Client: The target is a DNA-binding transcriptional regulator of the MarR family, from Alphaproteobacteria. The site spans several helices, a strand and nearby loops, and the binder is a nanobody.

Target sequence: MMIDGYVSATGVGDVDAVAQALSMMREASQLERLLDAYFNSHSLSQLKFHILIVIDREPDTDSLRQSEINQRLDISKPVLHRTVASLLKDGLLVRRDDPEDSRAHRLALTDASKTVLASILPGYFETISDFMEKQP

Starting nanobody: QVQLVESGGGLVQAGGSLRLSCAASGIIDDITTMGWYRQAPGKERELVAGIIISLGIGYYADSVKGRFTISRDNAKNTVYLQMNSLKPEDTAVYYCAARSPNPSEPSYWGQGTQVTVSS

Folding the sequences together gives this model.
């Protein structure tokens, strides 16, 4: 087995721990591909979905600054910026003026994005649940 | 500035069909979505269906899924709502609406067209 060869050659590591880690990575990759296929069938990407859901799930407000979204998703600022621009162009987000800082915008969901989320959430949870039931 | 003109409303028997039209004119390059809202007497205005212009994809309220279909004629800047299997609870004034990328609620509204479904 290739893992055994590397451990033997280097004298470092635990064959079972390395094998378990690689198995976890393969399973995560499999789930990622299932979710990508699911979102693509709804003309969304996972990142677009995560931006919408972060705003939707916010307990104390109906809008967030772009920096607050960035903090929750831990992604690069240029990627977030381009994705938010796409969501604005699609009408899935709107900007609101931030009353506390005139140079900042808050981002909110629209009727379109609320409706789209409501339609895709059951299948999203089902996809995850089905995948997890098949795990050892 | 965007102007929206609805047409196609009327009286129909339950189980029947109607097709609504909404023609958009003016500076329409910034419109991101177009769609239909309805308001029955004593109720708040509610979303019925819309289309994401950039993607050409429709989205629908649960109460109309499978019965209503939204489409757009790009050449005429017109959105259509095909309403099949109509029910008395579909009776309302139907408003065309369009949203721009600028902030807040749908930016433009039509004057409304009455749809009445009799049993």
């Amino acid at each position: 087995m290739m893992i055994d060869g590397y451990v033997s050659a280097t004298g470092v590591g635990d064959v079972d721990a390395v094998a378990q880690a690689l198995s976890m990575m393969r399973e995560a990759s499999q789930l990622e591909r299932l979710l990508d296929a699911y979102f693509n069938s709804h003309s969304l990407s996972q990142l677009k979905f995560h931006i919408l859901i972060v705003i939707d799930r916010e307990p104390d407000t109906d809008s967030l600054r772009q920096s607050e979204i960035n903090q929750r998703l831990d992604i690069s600022k240029p990627v977030l910026h381009r994705t938010v621009a796409s969501l604005l162009k699609d009408g899935l987000l709107v900007r609101r003026d931030d009353p506390e800082d005139s140079r900042a915008h808050r981002l909110a969901l629209t009727d379109a994005s609320k409706t789209v989320l409501a339609s895709i959430l059951p299948g999203y949870f089902e996809t995850i649940s089905d995948f997890m039931e098949k795990q050892p | 500035q965007v102007q929206l003109v609805e047409s196609g409303g009327g009286l129909v028997q339950a189980g029947g069909s109607l097709r609504l039209s909404c023609a958009a004119s003016g500076i329409i390059d910034d419109i991101t979505t177009m769609g239909w809202y309805r308001q029955a007497p004593g109720k708040e205005r509610e979303l019925v269906a819309g289309i994401i212009i950039s993607l050409g994809i429709g989205y629908y309220a649960d109460s109309v899924k499978g019965r209503f279909t939204i489409s757009r004629d790009n050449a005429k800047n017109t959105v259509y709502l095909q309403m099949n299997s109509l029910k008395p609870e579909d009776t309302a004034v139907y408003y065309c609406a369009a949203r721009s990328p600028n902030p807040s609620e749908p930016s433009y509204w039509g004057q409304g067209t009455q749809v009445t479904v009799s049993s």

How should I read your answers?

Consultant: Every structure and outcome here is computed rather than measured. Each round is compared with the parent sequence, meaning the best design up to that point. Changes are always in the nanobody, and numbering runs sequentially along each chain, without an antibody scheme.

Client: What does Y59->D in CDR2 do?

Consultant: It is predicted to be very harmful. Y59 rests against A112 and T115 on a target helix, and with aspartate there is no reliable model of the complex. A short, charged side chain is probably a poor substitute for a ring on that uncharged patch.

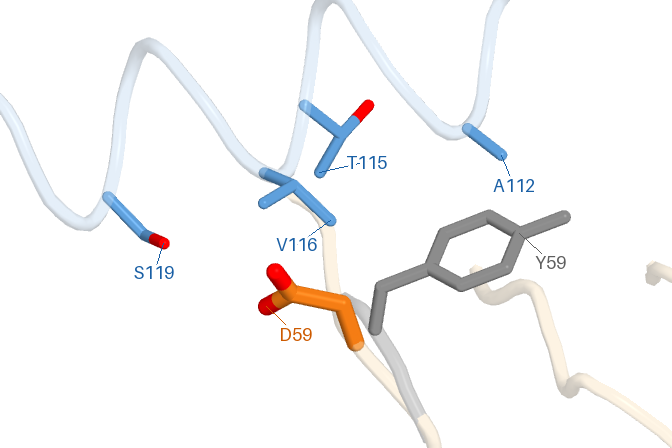
Y59->D is overlaid on the parent's pose near target A112, T115, V116 and S119, with the old side chain gray, the new one orange and target residues blue. The close-ups each come from a single predicted structure, whose polar contacts are dashed; some don't hold up in repeat predictions, and the text doesn't count them.

Client: And Y59->W?

Consultant: This too is predicted to be very harmful, and the nanobody's placement becomes uncertain. Tryptophan is aromatic, so that property alone seems insufficient. Its larger ring system may not fit where tyrosine meets target A112 and T115.

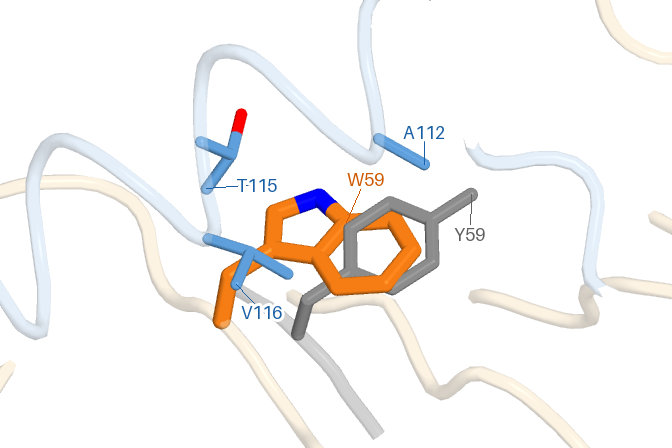
Y59->W is shown with target A112, T115 and V116.

Client: How does S54->K, also in CDR2, fare?

Consultant: The change is predicted to be harmful. Serine hydrogen-bonds to target D90, while lysine forms a salt bridge with it and lies against target K89. Elsewhere, binder P103 gains contact with target R95, and binder R99 loses target V94. These contacts don't clearly explain the setback, but they show that a new salt bridge is no guarantee of improvement.

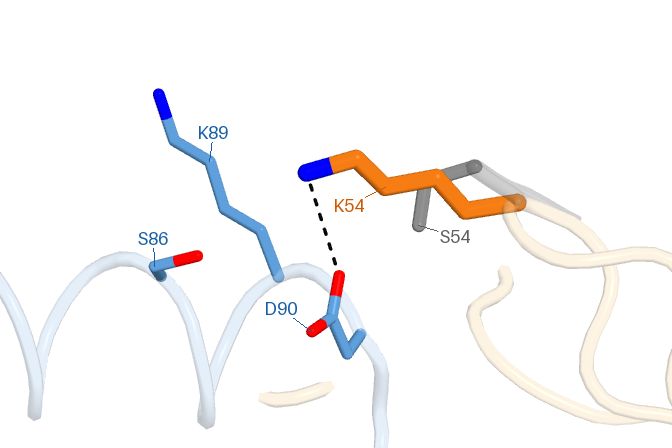
S54->K is shown with target S86, K89 and D90.

Client: What about L55->F/I57->V/P101->A, across CDR2 and CDR3?

Consultant: Together they are predicted to be very harmful. In the parent sequence, L55 sits against target D90, while I57 and P101 only graze target S43 and R95, respectively. The variant has no dependable binding arrangement. Extra bulk at 55 or a looser loop without proline could be responsible, but no single change can be blamed.

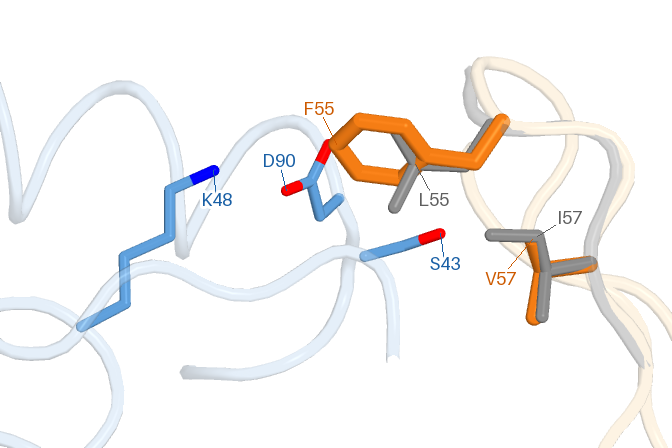
L55->F/I57->V is overlaid on the parent's pose beside target S43, K48 and D90.

Client: What happens with R99->Y in CDR3?

Consultant: That is predicted to be very harmful. Arginine lies along target V94 and T110, and with tyrosine the complex can't be modelled with confidence. A rigid ring may be unable to follow the path of a long, flexible, positive side chain. The starting design remains the parent sequence.

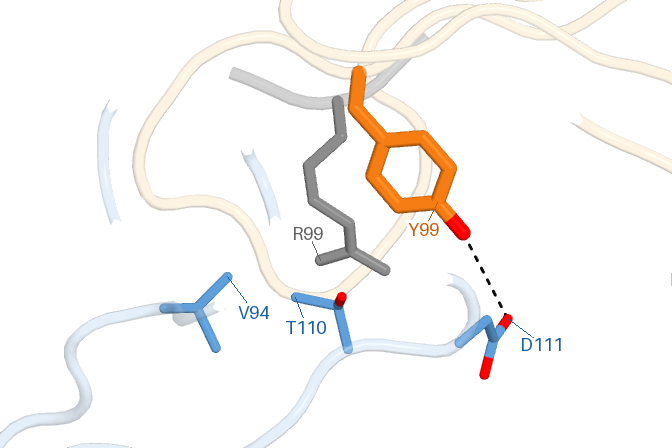
R99->Y appears with target V94, T110 and D111.

Client: And I57->L in CDR2?

Consultant: This one is predicted to be helpful, and it is carried forward. Isoleucine brushes target S43, whereas leucine lightly reaches both H42 and S43, where a target helix gives way to a loop. The two side chains are equal in size, so moving the branch point outward may improve the fit, though contacts this faint explain little.

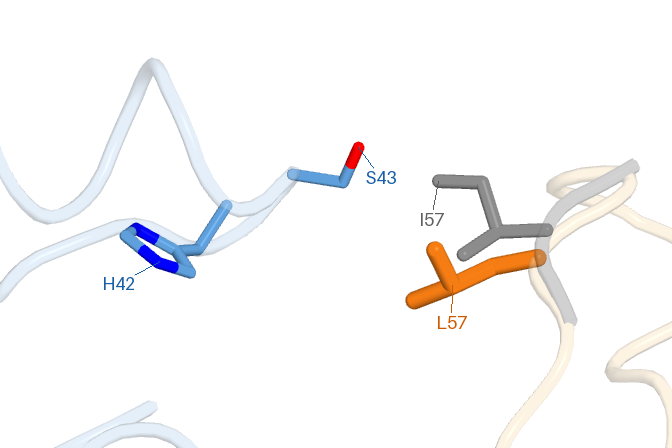
I57->L appears with target H42 and S43.

Client: What comes of S104->E in CDR3?

Consultant: It is predicted to be harmless, with no real gain, so it isn't kept. Serine has no consistent partner, while glutamate lies against target R96 and forms a salt bridge with it. The attraction may only just repay the cost of drawing two charges away from water.

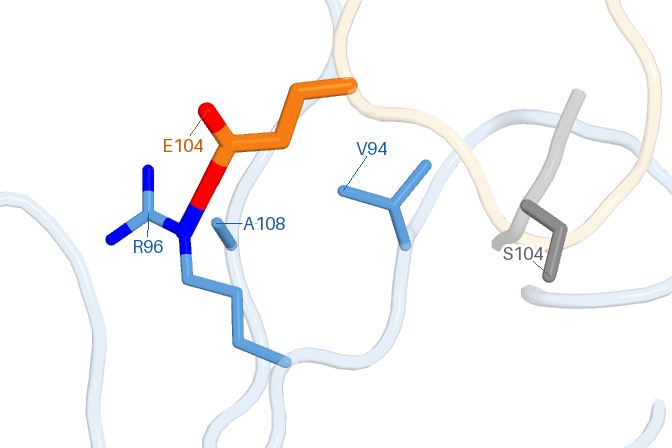
S104->E is shown near target V94, R96 and A108, with the old binder overlaid on the new pose.

Client: How about T33->D/S54->T/R99->M, one change in each CDR?

Consultant: The set is predicted to be very harmful. Beforehand, binder T33 skims target D90, G91 and A112, binder S54 hydrogen-bonds to that D90, and binder R99 rests on target T110. Afterward, no trustworthy pose emerges. Adding a negative charge and removing a positive one near target D90 and D111 may be unfavorable, but the round doesn't separate the changes.

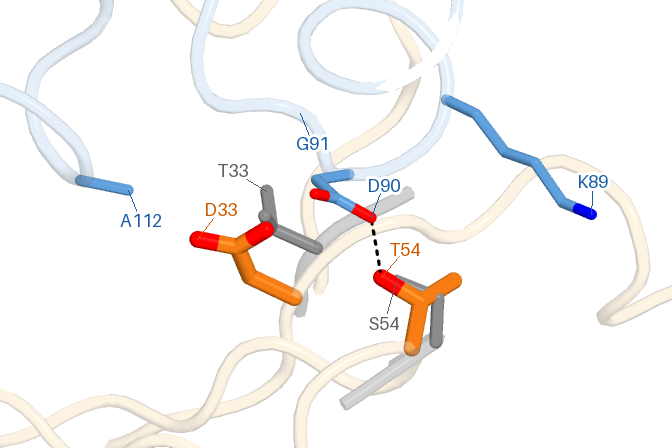
T33->D/S54->T is drawn with target K89, D90, G91 and A112.

Client: What does T32->V/I52->Y/Y59->Q do in CDR1 and CDR2?

Consultant: This combination is predicted to be very harmful as well. It replaces binder T32 on target G91, I52 on target D90 and L92, and Y59 on target A112 and T115, leaving the binding geometry unresolved. Losing the tyrosine could be enough, given the earlier rounds, although the other changes may contribute.

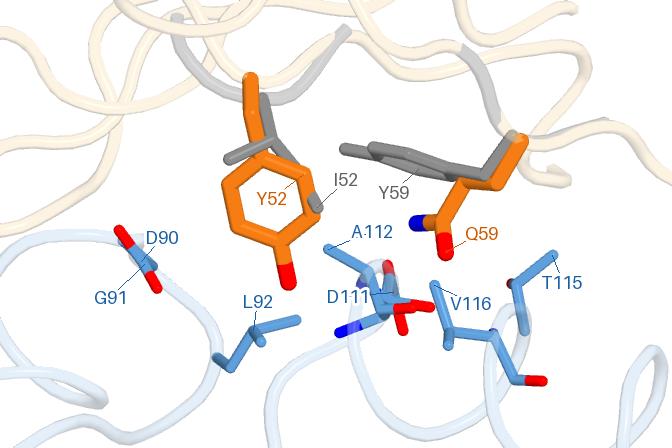
I52->Y/Y59->Q is overlaid on the parent's pose among target D90, G91, L92, D111, A112, T115 and V116.

Client: What about S54->R in CDR2?

Consultant: Arginine here is predicted to be helpful, and it joins L57 in the parent sequence. Serine's hydrogen bond to target D90 becomes a salt bridge. Arginine also lies along target K89 and hydrogen-bonds to both the side chain and backbone of target S86, despite the like charge of target K48 nearby.

Lysine, tried before L57 is in place, also reaches target K89 and D90 but lacks the bonds to S86. The advantage therefore plausibly comes from arginine's broad guanidinium group, which can donate hydrogen bonds in several directions.

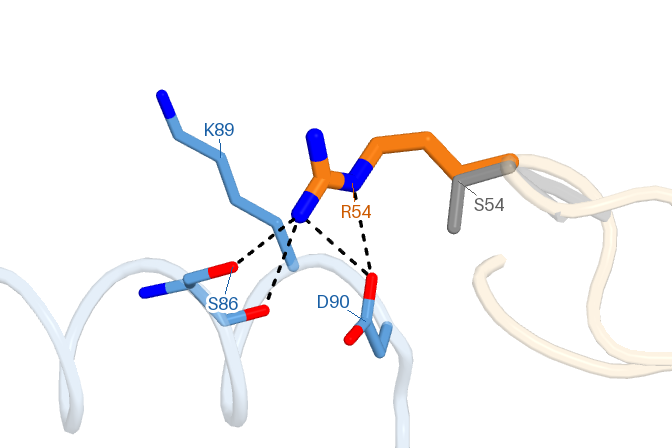
S54->R is drawn with target S86, K89 and D90.

Client: And P101->Q/P103->S/S104->E, all in CDR3?

Consultant: They are predicted to be helpful as a group, and all are carried forward. Where proline only grazes target V94, Q101 settles against target L88. Position 103 trades a light touch on target R95 for light touches on target V94 and T110. E104, unlike the unengaged serine, rests on target V94 and pairs with target R96.

Other contacts shift too. Binder N102 gains a hydrogen bond to the backbone of target R95, binder R99 gains a salt bridge with target D111, and binder T32 meets target D90, while framework Y37 loses its packing against target D111. Since S104->E alone makes no difference, removing the prolines may let the loop settle along the target strand, though neither replacement is tested by itself.

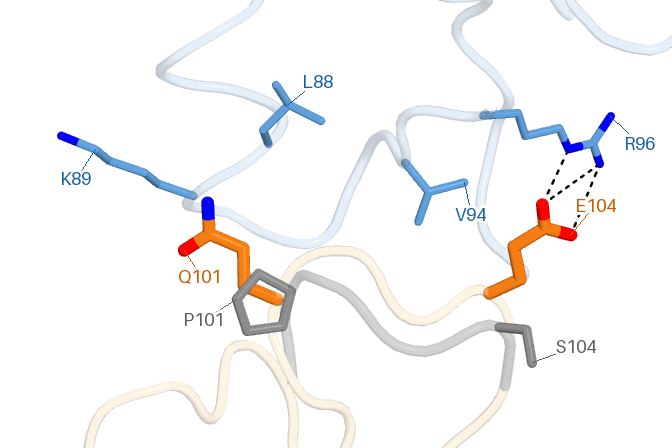
P101->Q/S104->E is shown near target L88, K89, V94 and R96, with the old binder overlaid on the new pose.

Client: How does R99->K compare?

Consultant: It is predicted to be harmless, and the parent sequence keeps arginine. Lysine only brushes target D111, giving up the salt bridge and the contact with target T110. In the framework, Y37 loses its hydrogen bond to target D111, and L47 loses contact with target T115. The contacts don't explain why this costs so little. A flexible positive side chain may simply be enough here.

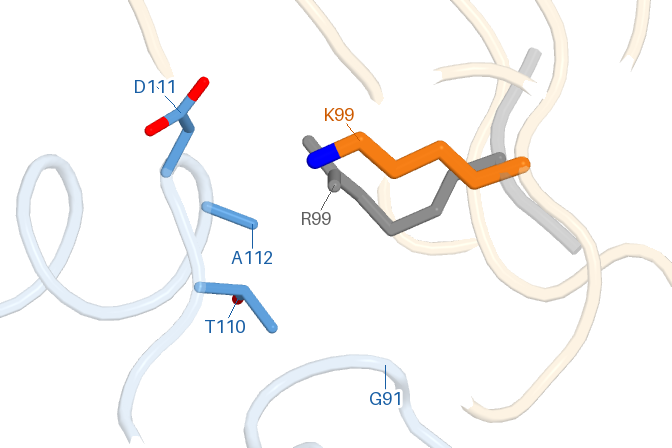
R99->K appears with target G91, T110, D111 and A112.

Client: What is the effect of Y59->N?

Consultant: Asparagine is predicted to be very harmful. Tyrosine now covers target A112, T115 and V116, and the smaller side chain retains only T115. Binder T32, Y37 and L47 also lose contacts, and a new hydrogen bond from binder R99 to the backbone of target G91 doesn't compensate. The ring appears both to cover the helix and to steady the surrounding interface.

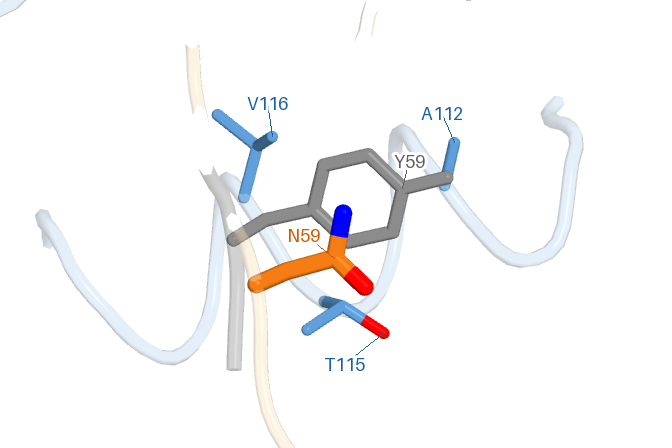
Y59->N appears with target A112, T115 and V116.

Client: What about I53->L/N102->D/S103->A, in CDR2 and CDR3?

Consultant: These are predicted to be harmless but bring no advantage, so they aren't adopted. Neither residue at 53 has a steady target partner. D102 keeps the hydrogen bond to the backbone of target R95 and adds a salt bridge to its side chain, but loses target V94. A103 still grazes that valine, while both it and binder R99 lose target T110. Gains and losses may cancel.

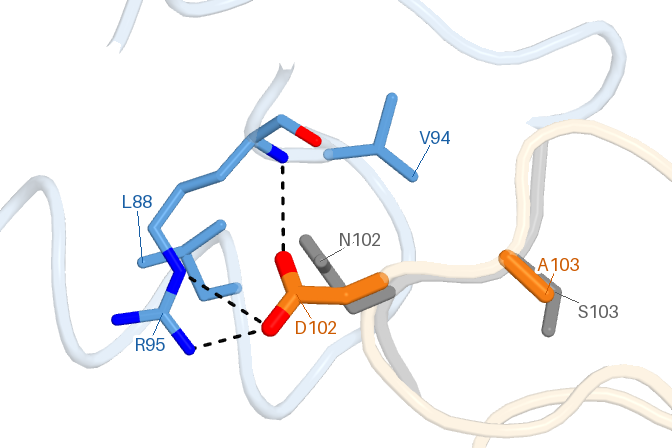
N102->D/S103->A is shown with target L88, V94 and R95.

Client: And L57->M in CDR2?

Consultant: The swap is predicted to be harmless, leaving the design about level, and leucine stays. In the current parent sequence, leucine sits against target H42 and S43, whereas methionine lies against target V116. One packing contact seems to stand in for the other.

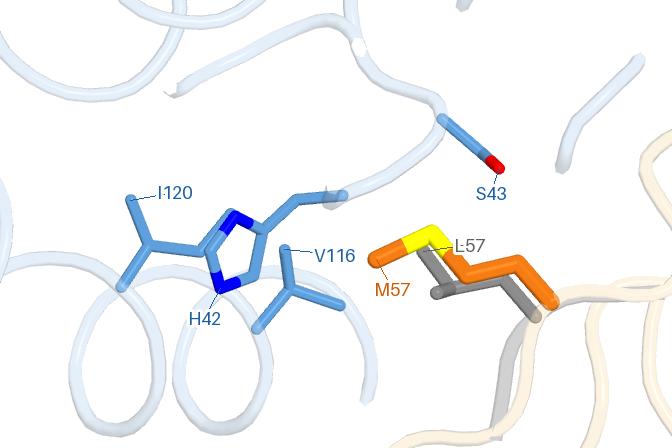
L57->M is shown with target H42, S43, V116 and I120.

Client: What does the charge reversal E104->R in CDR3 do?

Consultant: It is predicted to be harmless, without improving on glutamate, which stays. Arginine keeps the contact with target V94, exchanges the salt bridge to target R96 for one to target D62, and hydrogen-bonds to the backbone of target L109. It also comes near the positive target residues R96 and K114. With partners of both signs in reach, this position seems to accept either charge.

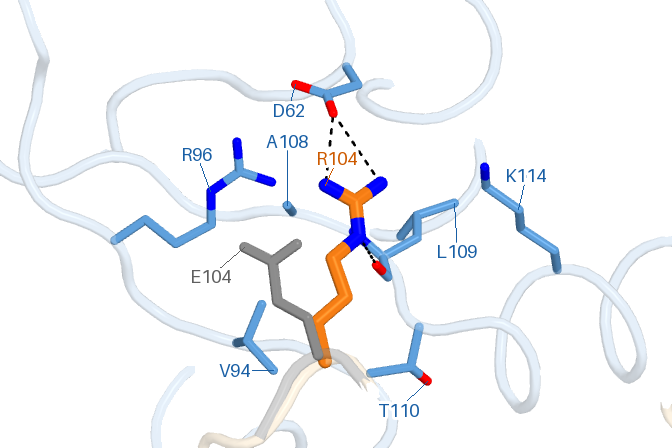
E104->R is drawn with target D62, V94, R96, A108, L109, T110 and K114.

Client: How does Y59->K fare?

Consultant: It is predicted to be very harmful, so tyrosine stays. The ring's fit against target A112, T115 and V116 gives way to a complex too uncertain to interpret. Lysine probably can't supply the same flat surface, and it brings a charge to a largely nonpolar patch.

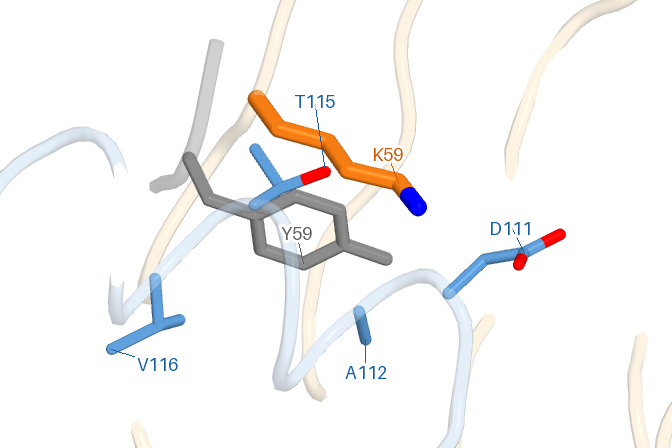
Y59->K is drawn with target D111, A112, T115 and V116.

Client: Which design comes out best overall?

Consultant: The one carrying S54->R/I57->L/P101->Q/P103->S/S104->E. It is predicted to be far better than the start, and its interface is modelled with confidence.

Final sequence: QVQLVESGGGLVQAGGSLRLSCAASGIIDDITTMGWYRQAPGKERELVAGIIIRLGLGYYADSVKGRFTISRDNAKNTVYLQMNSLKPEDTAVYYCAARSQNSEEPSYWGQGTQVTVSS

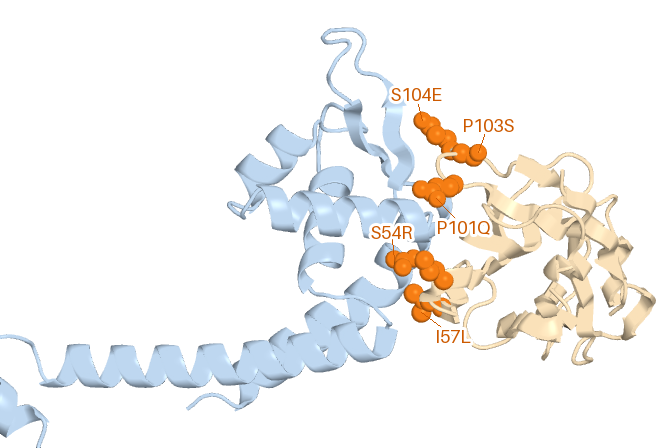
The whole final complex has the target in pale blue and the binder in pale orange, with side chains that differ from the start as orange spheres.

Client: So what does this target want from a binder?

Consultant: The predictions most clearly favor tyrosine at binder position 59, against target A112, T115 and V116. They favor arginine at 54 to engage target S86, K89 and D90, and leucine or methionine at 57. In CDR3 they favor arginine or lysine at 99, near target D111, and Q101, S103 and E104 as a set, with residue 102 bonding to the backbone of target R95. Position 104 also accepts arginine.

Binder T32, I52 and L55 pack around target D90, while framework Y37 and L47 meet target D111 and T115. None of these is changed alone, so their individual needs remain open.

The changes to avoid are aspartate, asparagine, lysine or tryptophan at 59, lysine at 54 and tyrosine at 99. Across this site, the predictions seem to favor close fit and well-placed hydrogen bonds over simply adding salt bridges.